# Shaping a nanobody against a cupin domain

The target is a fungal (S)-ureidoglycine aminohydrolase cupin domain-containing protein, or possibly one domain of it. The binder is a 126-residue nanobody.

Target sequence: MALPFKHFAKAQSDFKPPLIANENAFLGDIVSSTDTEKPITSGFYRLEKGTPLVYTYTYHETKIIVEGEFDITDETGQSVHAVAGDVFYFPKGSVITFTTKSYGLGFFTGQRKEGAA

Starting nanobody: QVQLVESGGGLVQAGDSLRLSCAASGRTSSTYHMGWFRQALGKEREFVAVIFSSSVNTYYTDSVKGRFTISRDNAKNTVYLQMNSLKPEDTAVYYCARSDKAGIFSPGDTSDYDYWGQGTQVTVSS

Co-folded model of the target and the binder:
């Protein structure tokens, strides 16, 4: 059985993630693999200036910042000012705080089912 | 099982300071966030402050920014709320709360907190 790839043209600009938390945190999945054991899900996360988004990972995730800026802090006290092009790995079990002075947009792939964020 | 006990409330005059304490008992593991809420007579419980599990990140409701400071002493399993420049509108029962929530944590949402203290009364007279 042939398996076609999927193409999401201009997704960075055209996909509008819905509000998922607080007044200012937007997250939406664009694609998920269909396997039941080790699915991956990709999507976009946008944060506007305001309430920090605090996230406890129950899965592994990578994220690239594609627009704007974030300040990203973990439980060790490590803090990074992230800009477009910066790549992060968030291990399962980590607690991450996201803030921004303006806005930030990231593309992520996490080892989770669709909608599990 | 986690138990939380607030102390340090009382009657003070406007402009005074108070420090609330929240002592936790029971074994604390891994990741959790600690918050303070307050409830004035006839009103809903409202968010005051949170200290995230990292201990370096805090967040406050606008009406207390610059006057209140939340802090944590992990050696004592105690969270504090330092309240300076108290106003009559700060009068309320103050509650300590703990969240062990995975995924998204919304600090102002009472349903995101798993454990609550009994509350301590703070009364600010004019």
């Amino acid at each position: 059985m042939a398996l076609p790839f999927k193409h999401f043209a201009k997704a960075q600009s055209d996909f509008k993630p819905p509000l998922i938390a607080n007044e200012n945190a937007f997250l939406g999945d664009i694609v998920s693999s269909t396997d039941t054991e080790k699915p991956i899900t990709s999507g976009f996360y946008r944060l506007e200036k305001g309430t920090p988004l605090v996230y406890t990972y129950t899965y592994h995730e990578t994220k690239i910042i594609v627009e704007g800026e974030f300040d990203i802090t973990d439980e060790t006290g490590q803090s990074v000012h992230a800009v477009a092009g910066d790549v992060f790995y968030f291990p399962k079990g980590s607690v991450i705080t996201f803030t921004t002075k303006s806005y930030g947009l990231g593309f992520f792939t996490g080892q989770r089912k669709e909608g599990a964020a | 099982q986690v138990q939380l006990v607030e102390s340090g409330g009382g009657l003070v005059q406007a402009g005074d300071s108070l420090r609330l304490s929240c002592a936790a008992s029971g074994r604390t593991s891994s990741t959790y966030h600690m918050g303070w809420f307050r409830q004035a007579l006839g009103k809903e419980r409202e968010f005051v402050a949170v200290i995230f599990s990292s201990s370096v990140n805090t967040y406050y409701t606008d009406s207390v920014k610059g006057r209140f400071t939340i802090s944590r002493d992990n050696a004592k399993n105690t969270v504090y709320l330092q309240m300076n420049s108290l106003k009559p509108e700060d009068t309320a029962v103050y509650y300590c709360a703990r969240s062990d929530k995975a995924g998204i944590f919304s600090p102002g949402d009472t349903s995101d907190y798993d454990y609550w203290g009994q509350g301590t009364q703070v009364t600010v007279s004019s």

The target site includes strand residues Leu53 to Thr56, Thr73, Asp74 and Val95 to Thr97, along with loop residues such as Ile20, Pro52 and Glu75. All structures and binding outcomes here are computed predictions, not measurements.

Numbering runs sequentially along each chain rather than following an antibody scheme, and residues belong to the binder unless marked as the target's. Each round is compared with the parent sequence, the best design so far.

## The binding loops and the target's strands

Problem: In CDR2, Phe52 rests against target Pro52 and Val54, while Ala102 in CDR3 touches target Thr56. Would F52L with A102Q hurt binding?

Solution: No, it should help, and both substitutions carry forward. Leu52 meets target Val54 and Glu75, Gln102 reaches target Thr58, and Asn57 gains a hydrogen bond to target Glu75. A smaller side chain may let CDR2 settle differently, though neither substitution can take sole credit.

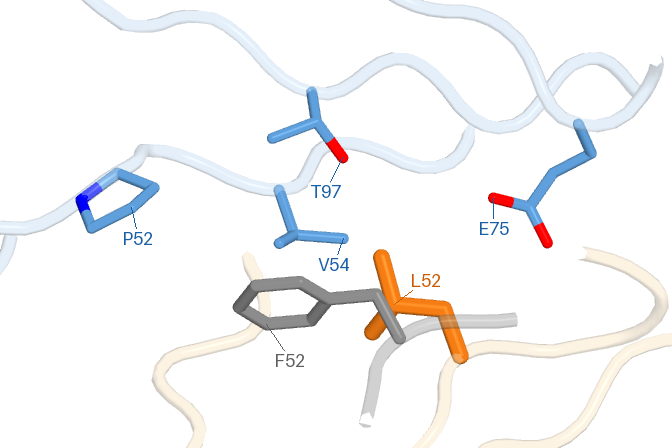
F52L beside target Pro52, Val54, Glu75 and Thr97, with the old side chain gray, the new one orange and the target blue. Here and below, any dashes link polar atoms that lie close in one sampled model; some don't hold up in repeat predictions, and the text doesn't count them.

Problem: Ser53 in CDR2 grazes target Glu75 and Val95, and Gly103 in CDR3 shares a backbone hydrogen bond with target Thr56. Would a variant with S53Y and G103S outcompete the parent sequence?

Solution: No, it would plausibly lose by a wide margin. No reliable bound structure emerges, so contacts cannot show which enlarged side chain is responsible.

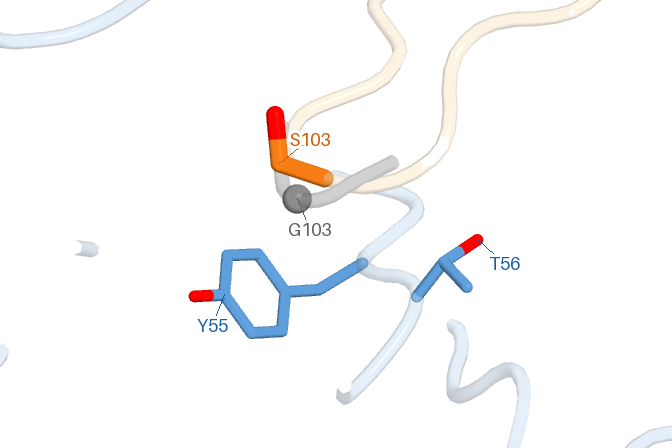
G103S beside target Tyr55 and Thr56.

Problem: Gln102 touches target Thr58, while Phe105, also in CDR3, lies against target Val54 and pairs with its backbone. Are Q102R and F105S a help, a hindrance or neither?

Solution: A large predicted hindrance, leaving the binder's placement uncertain. Serine may cover the hydrophobic valine poorly, although the new charge could also contribute.

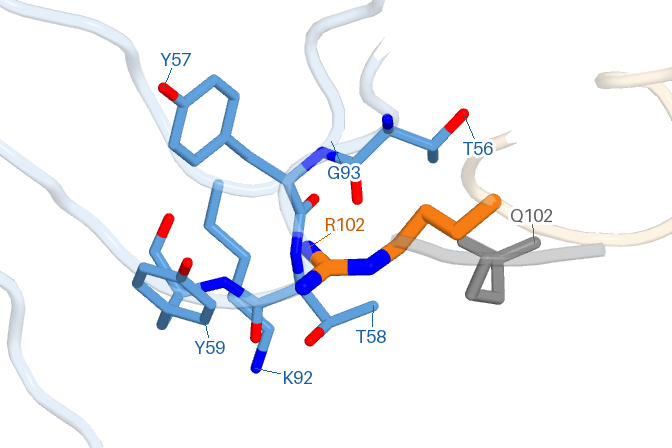
Q102R laid onto the parent's pose, near target Thr56, Thr58 and Lys92.

Problem: His33 in CDR1 brushes target Val54, Thr56 and Val95. Tyr59 in CDR2 contacts target Pro52, and Ile104 in CDR3 nestles among target Ile20, Ala21 and Tyr55. Do H33Y, Y59V and I104F make a better binder?

Solution: No, a much worse one is predicted, with no dependable docking arrangement. Larger rings could crowd the interface, or valine could fall short of the proline.

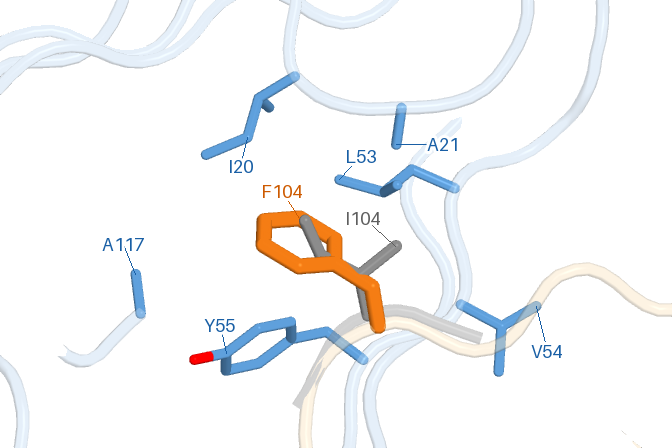
I104F among target Ile20, Ala21, Leu53 and Tyr55.

Problem: Gln102 leans on target Thr58, and Gly103 bonds to the backbone of target Thr56. Do Q102I and G103P damage binding?

Solution: They do; predicted binding suffers, and the complex cannot be modelled with confidence. Proline restricts the backbone and lacks an amide hydrogen, so it may disturb the pairing, but its effect is not isolated.

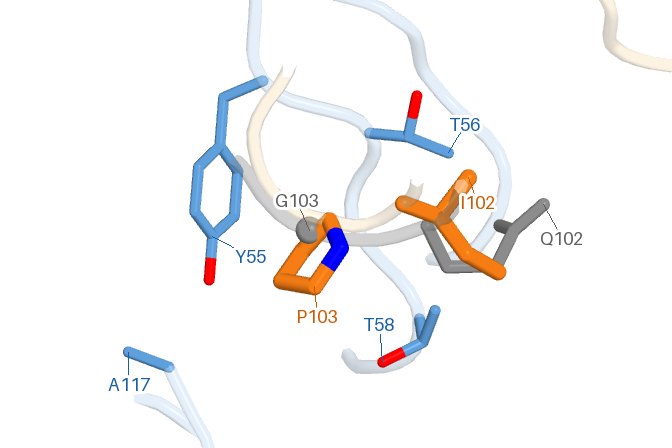
G103P and Q102I near target Tyr55, Thr56 and Thr58.

Problem: His33 only skims target Val54, Thr56 and Val95, as Ser53 does target Glu75 and Val95. What happens to binding with H33F and S53R?

Solution: It is predicted to go up, and both join the parent sequence. Phe33 presses on target Val95. Arg53 hydrogen-bonds to target Glu75 through its own backbone and to the backbone of target Gly93 through its side chain. Either substitution could help by firming up a marginal contact.

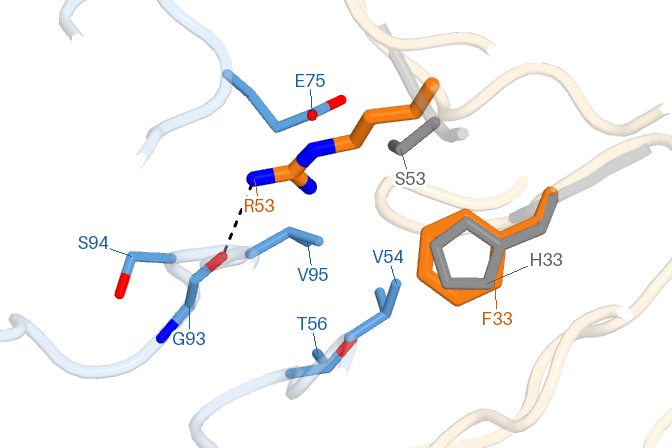
S53R and H33F near target Glu75, Gly93 and Val95.

## Around target Val54 and Thr56

Problem: Phe105 covers target Val54 and hydrogen-bonds to its backbone. Would F105M alone hurt binding?

Solution: Yes, it is predicted to hurt badly, and no convincing complex results. Methionine is also hydrophobic, which suggests that the ring's flat, rigid shape matters.

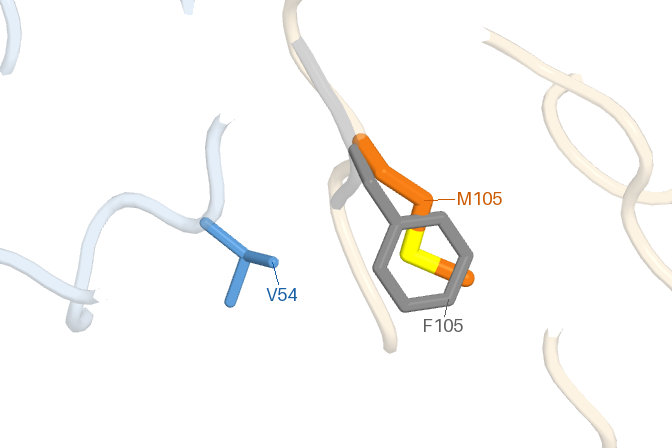
F105M beside target Val54.

Problem: In CDR2, Ser54 and Asn57 hydrogen-bond to target Glu75, and Asn57 also bonds to the backbone of target Asp74. Phe105 sits on target Val54. Would a variant with S54R, N57F and F105Y outcompete the parent sequence?

Solution: No, it is expected to lose heavily, and its position on the target is unclear. Phenylalanine cannot reproduce asparagine's side-chain hydrogen bonds, but the arginine's bulk or the tyrosine's hydroxyl might also be responsible.

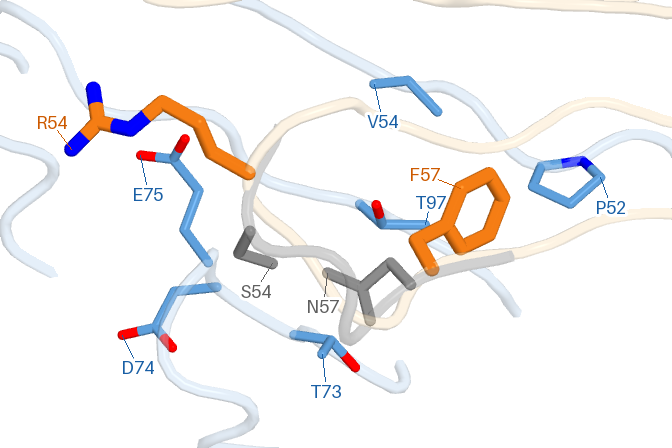
N57F and S54R near target Thr73, Asp74, Glu75 and Thr97.

Problem: Gly103 holds target Thr56 backbone to backbone. What is the verdict on G103L?

Solution: A predicted hindrance. Leu103 keeps that bond and touches target Tyr55, Thr58 and Ala117, while Arg53 gains a salt bridge to target Glu75. However, that glutamate loses its contact with Leu52 and its hydrogen bonds to the backbones of Arg53 and Ser54. Extra bulk may shift the whole binder, trading local gains for losses elsewhere.

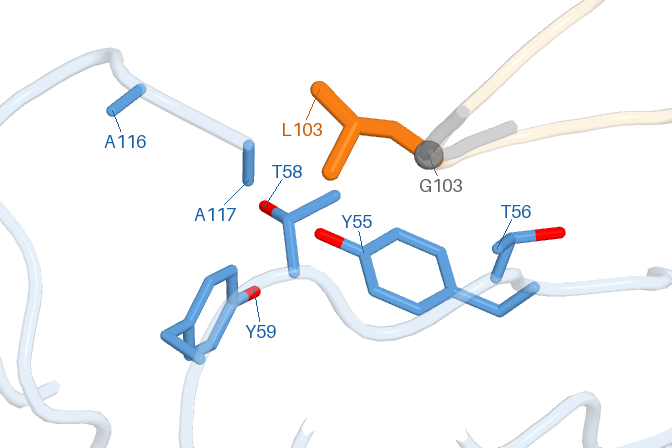
G103L among target Tyr55, Thr56, Thr58 and Ala117.

Problem: Pro107 in CDR3 makes no lasting contact with the target. Does P107F make a better binder?

Solution: Yes, in the prediction it does, and it is kept. Phe107 lies across target Thr51, Pro52 and Val54, probably burying nonpolar surface that proline leaves uncovered.

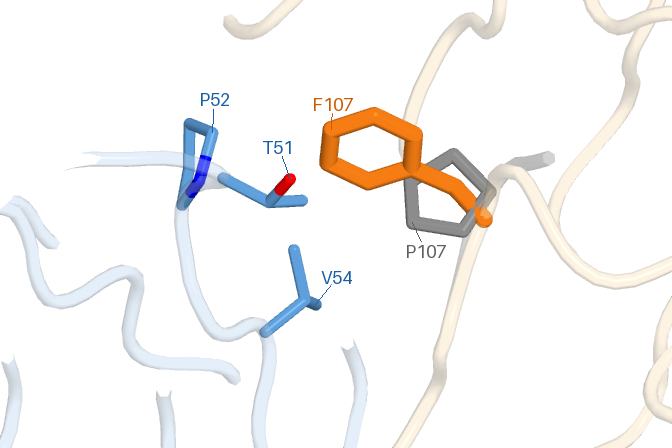
P107F beside target Thr51, Pro52 and Val54.

## CDR2 and the surface around target Glu75

Problem: Ser55 in CDR2 has no consistent partner on the target. Does S55G damage binding?

Solution: It doesn't; predicted binding improves, and the substitution stays. Gly55 has no steady partner either, so contacts do not explain the gain. Glycine might make the loop's turn easier to form.

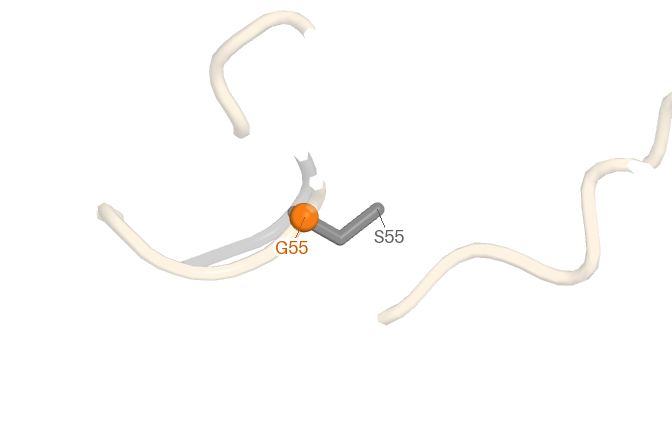
S55G, with no target residue close enough to draw.

Problem: Leu52 touches target Val54 and Glu75, and Gln102 touches target Thr58. Arg53 lies along target Thr56 and Val95, with hydrogen bonds to target Thr56 and Glu75. What happens with L52F, R53S and Q102G?

Solution: Predicted binding drops sharply. Phe52 contacts target Val54, Glu75 and Val95, but Ser53 and Gly102 hardly reach the target, and Phe107 loses target Pro52. Shortening two side chains while enlarging another may spoil the overall fit.

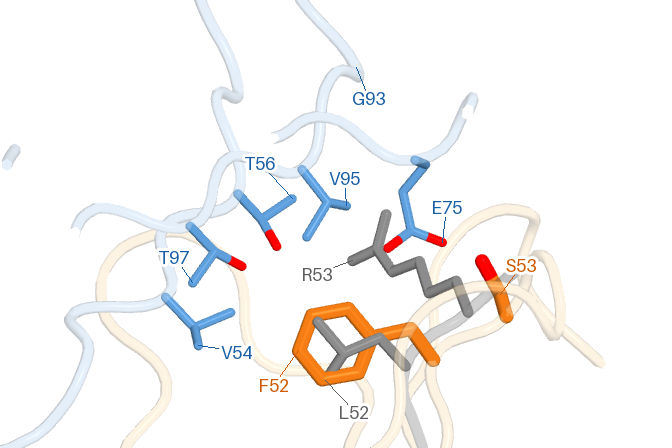
L52F and R53S near target Val54, Thr56, Glu75 and Val95.

Problem: Arg53 engages target Thr56, Glu75 and Val95. Ser54 and Asn57 hydrogen-bond to target Glu75, with Asn57 also reaching the backbone of target Asp74. Would R53S, S54D and N57R hurt binding?

Solution: No, they are predicted to help, and all three carry forward. Ser53 merely grazes target Val95, and Asp54 touches target Glu75 without the earlier hydrogen bonds. Arg57 stretches over target Thr73, Asp74 and Val95, hydrogen-bonding to target Thr97 and the backbones of target Thr73 and Val95.

Arginine's reach and hydrogen-bond donors may outweigh the losses, though N57R is not tested alone. R53S also appears in the previous round's loss, so that result cannot simply be blamed on it.

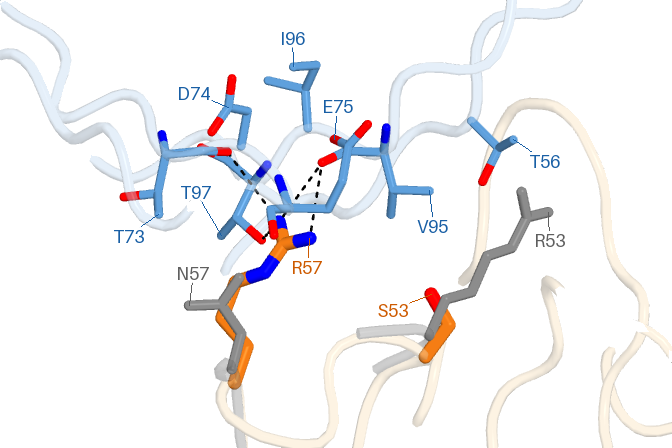
N57R and R53S near target Thr73, Asp74, Val95 and Thr97.

## The hydrophobic side chains of CDR3

Problem: Gln102 meets target Thr58, and Phe105 grips target Val54 by side chain and backbone. Would a variant with Q102S and F105L outcompete the parent sequence?

Solution: No, it is predicted to fall far behind, with no trustworthy bound structure. Leucine may be a poor stand-in for the ring, as methionine seems to be, though Q102S could share the blame.

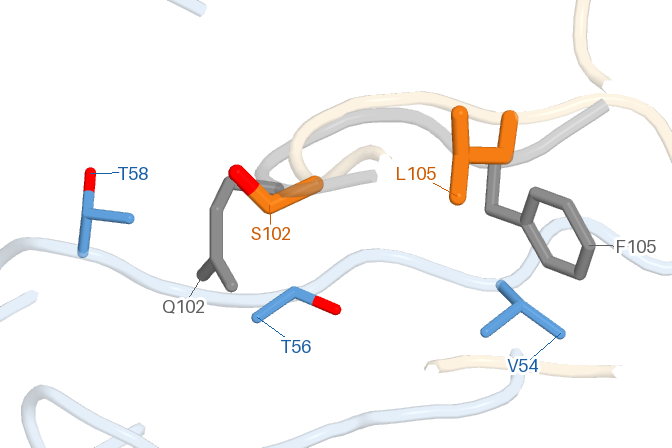
F105L and Q102S near target Val54, Thr56 and Thr58.

Problem: Ile104 sits against target Ile20 and Tyr55, while Phe107 covers target Thr51, Pro52 and Val54. Are I104M and F107V a help, a hindrance or neither?

Solution: A hindrance, by prediction. Met104 adds contacts with target Ala21 and Leu53, but Val107 scarcely reaches the surface, and Ser106 loses its hydrogen bond to target Asn22. Losing the ring plausibly costs more than methionine adds.

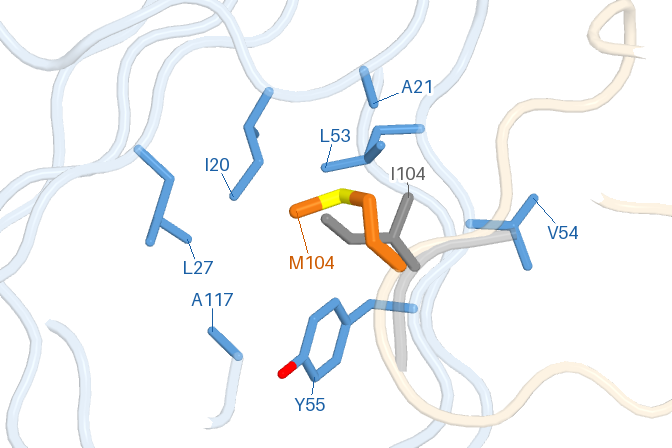
I104M among target Ile20, Ala21, Leu53 and Tyr55.

## The whole interface

The best design comes from round 13 and carries H33F, F52L, S54D, S55G, N57R, A102Q and P107F, with position 53 back at serine. Its interface is modelled with confidence, and it is predicted to bind far better than the starting nanobody.

Final sequence: QVQLVESGGGLVQAGDSLRLSCAASGRTSSTYFMGWFRQALGKEREFVAVILSDGVRTYYTDSVKGRFTISRDNAKNTVYLQMNSLKPEDTAVYYCARSDKQGIFSFGDTSDYDYWGQGTQVTVSS

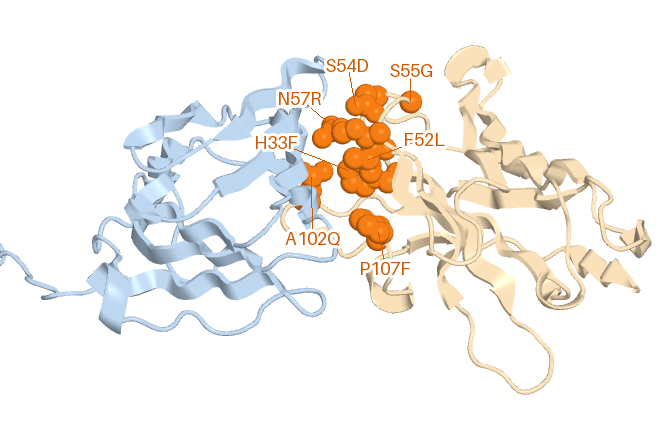
The final complex, with the target pale blue, the binder pale orange and side chains that differ from the start as orange spheres.

The predictions favor a CDR3 whose backbone pairs with target Thr56 and Val54 through Gly103 and Phe105. Hydrophobic side chains accompany that pairing: Ile104 against target Ile20 and Tyr55, and an aromatic ring at 107 over target Thr51, Pro52 and Val54. Polar Gln102 and Ser106 meet target Thr58 and Asn22.

Elsewhere they favor glycine at 55 and, on evidence from combined substitutions, nonpolar Phe33 and Leu52 against target Val95 and Val54, plus a long hydrogen-bond donor at 57. Tyr59 remains against target Pro52 and Thr97.

They argue against replacing Gly103 or Phe105, since every variant that does so fares worse, and more tentatively against shrinking Phe107. Extra bulk is also best avoided where its new contacts come at the cost of a neighboring loop's fit.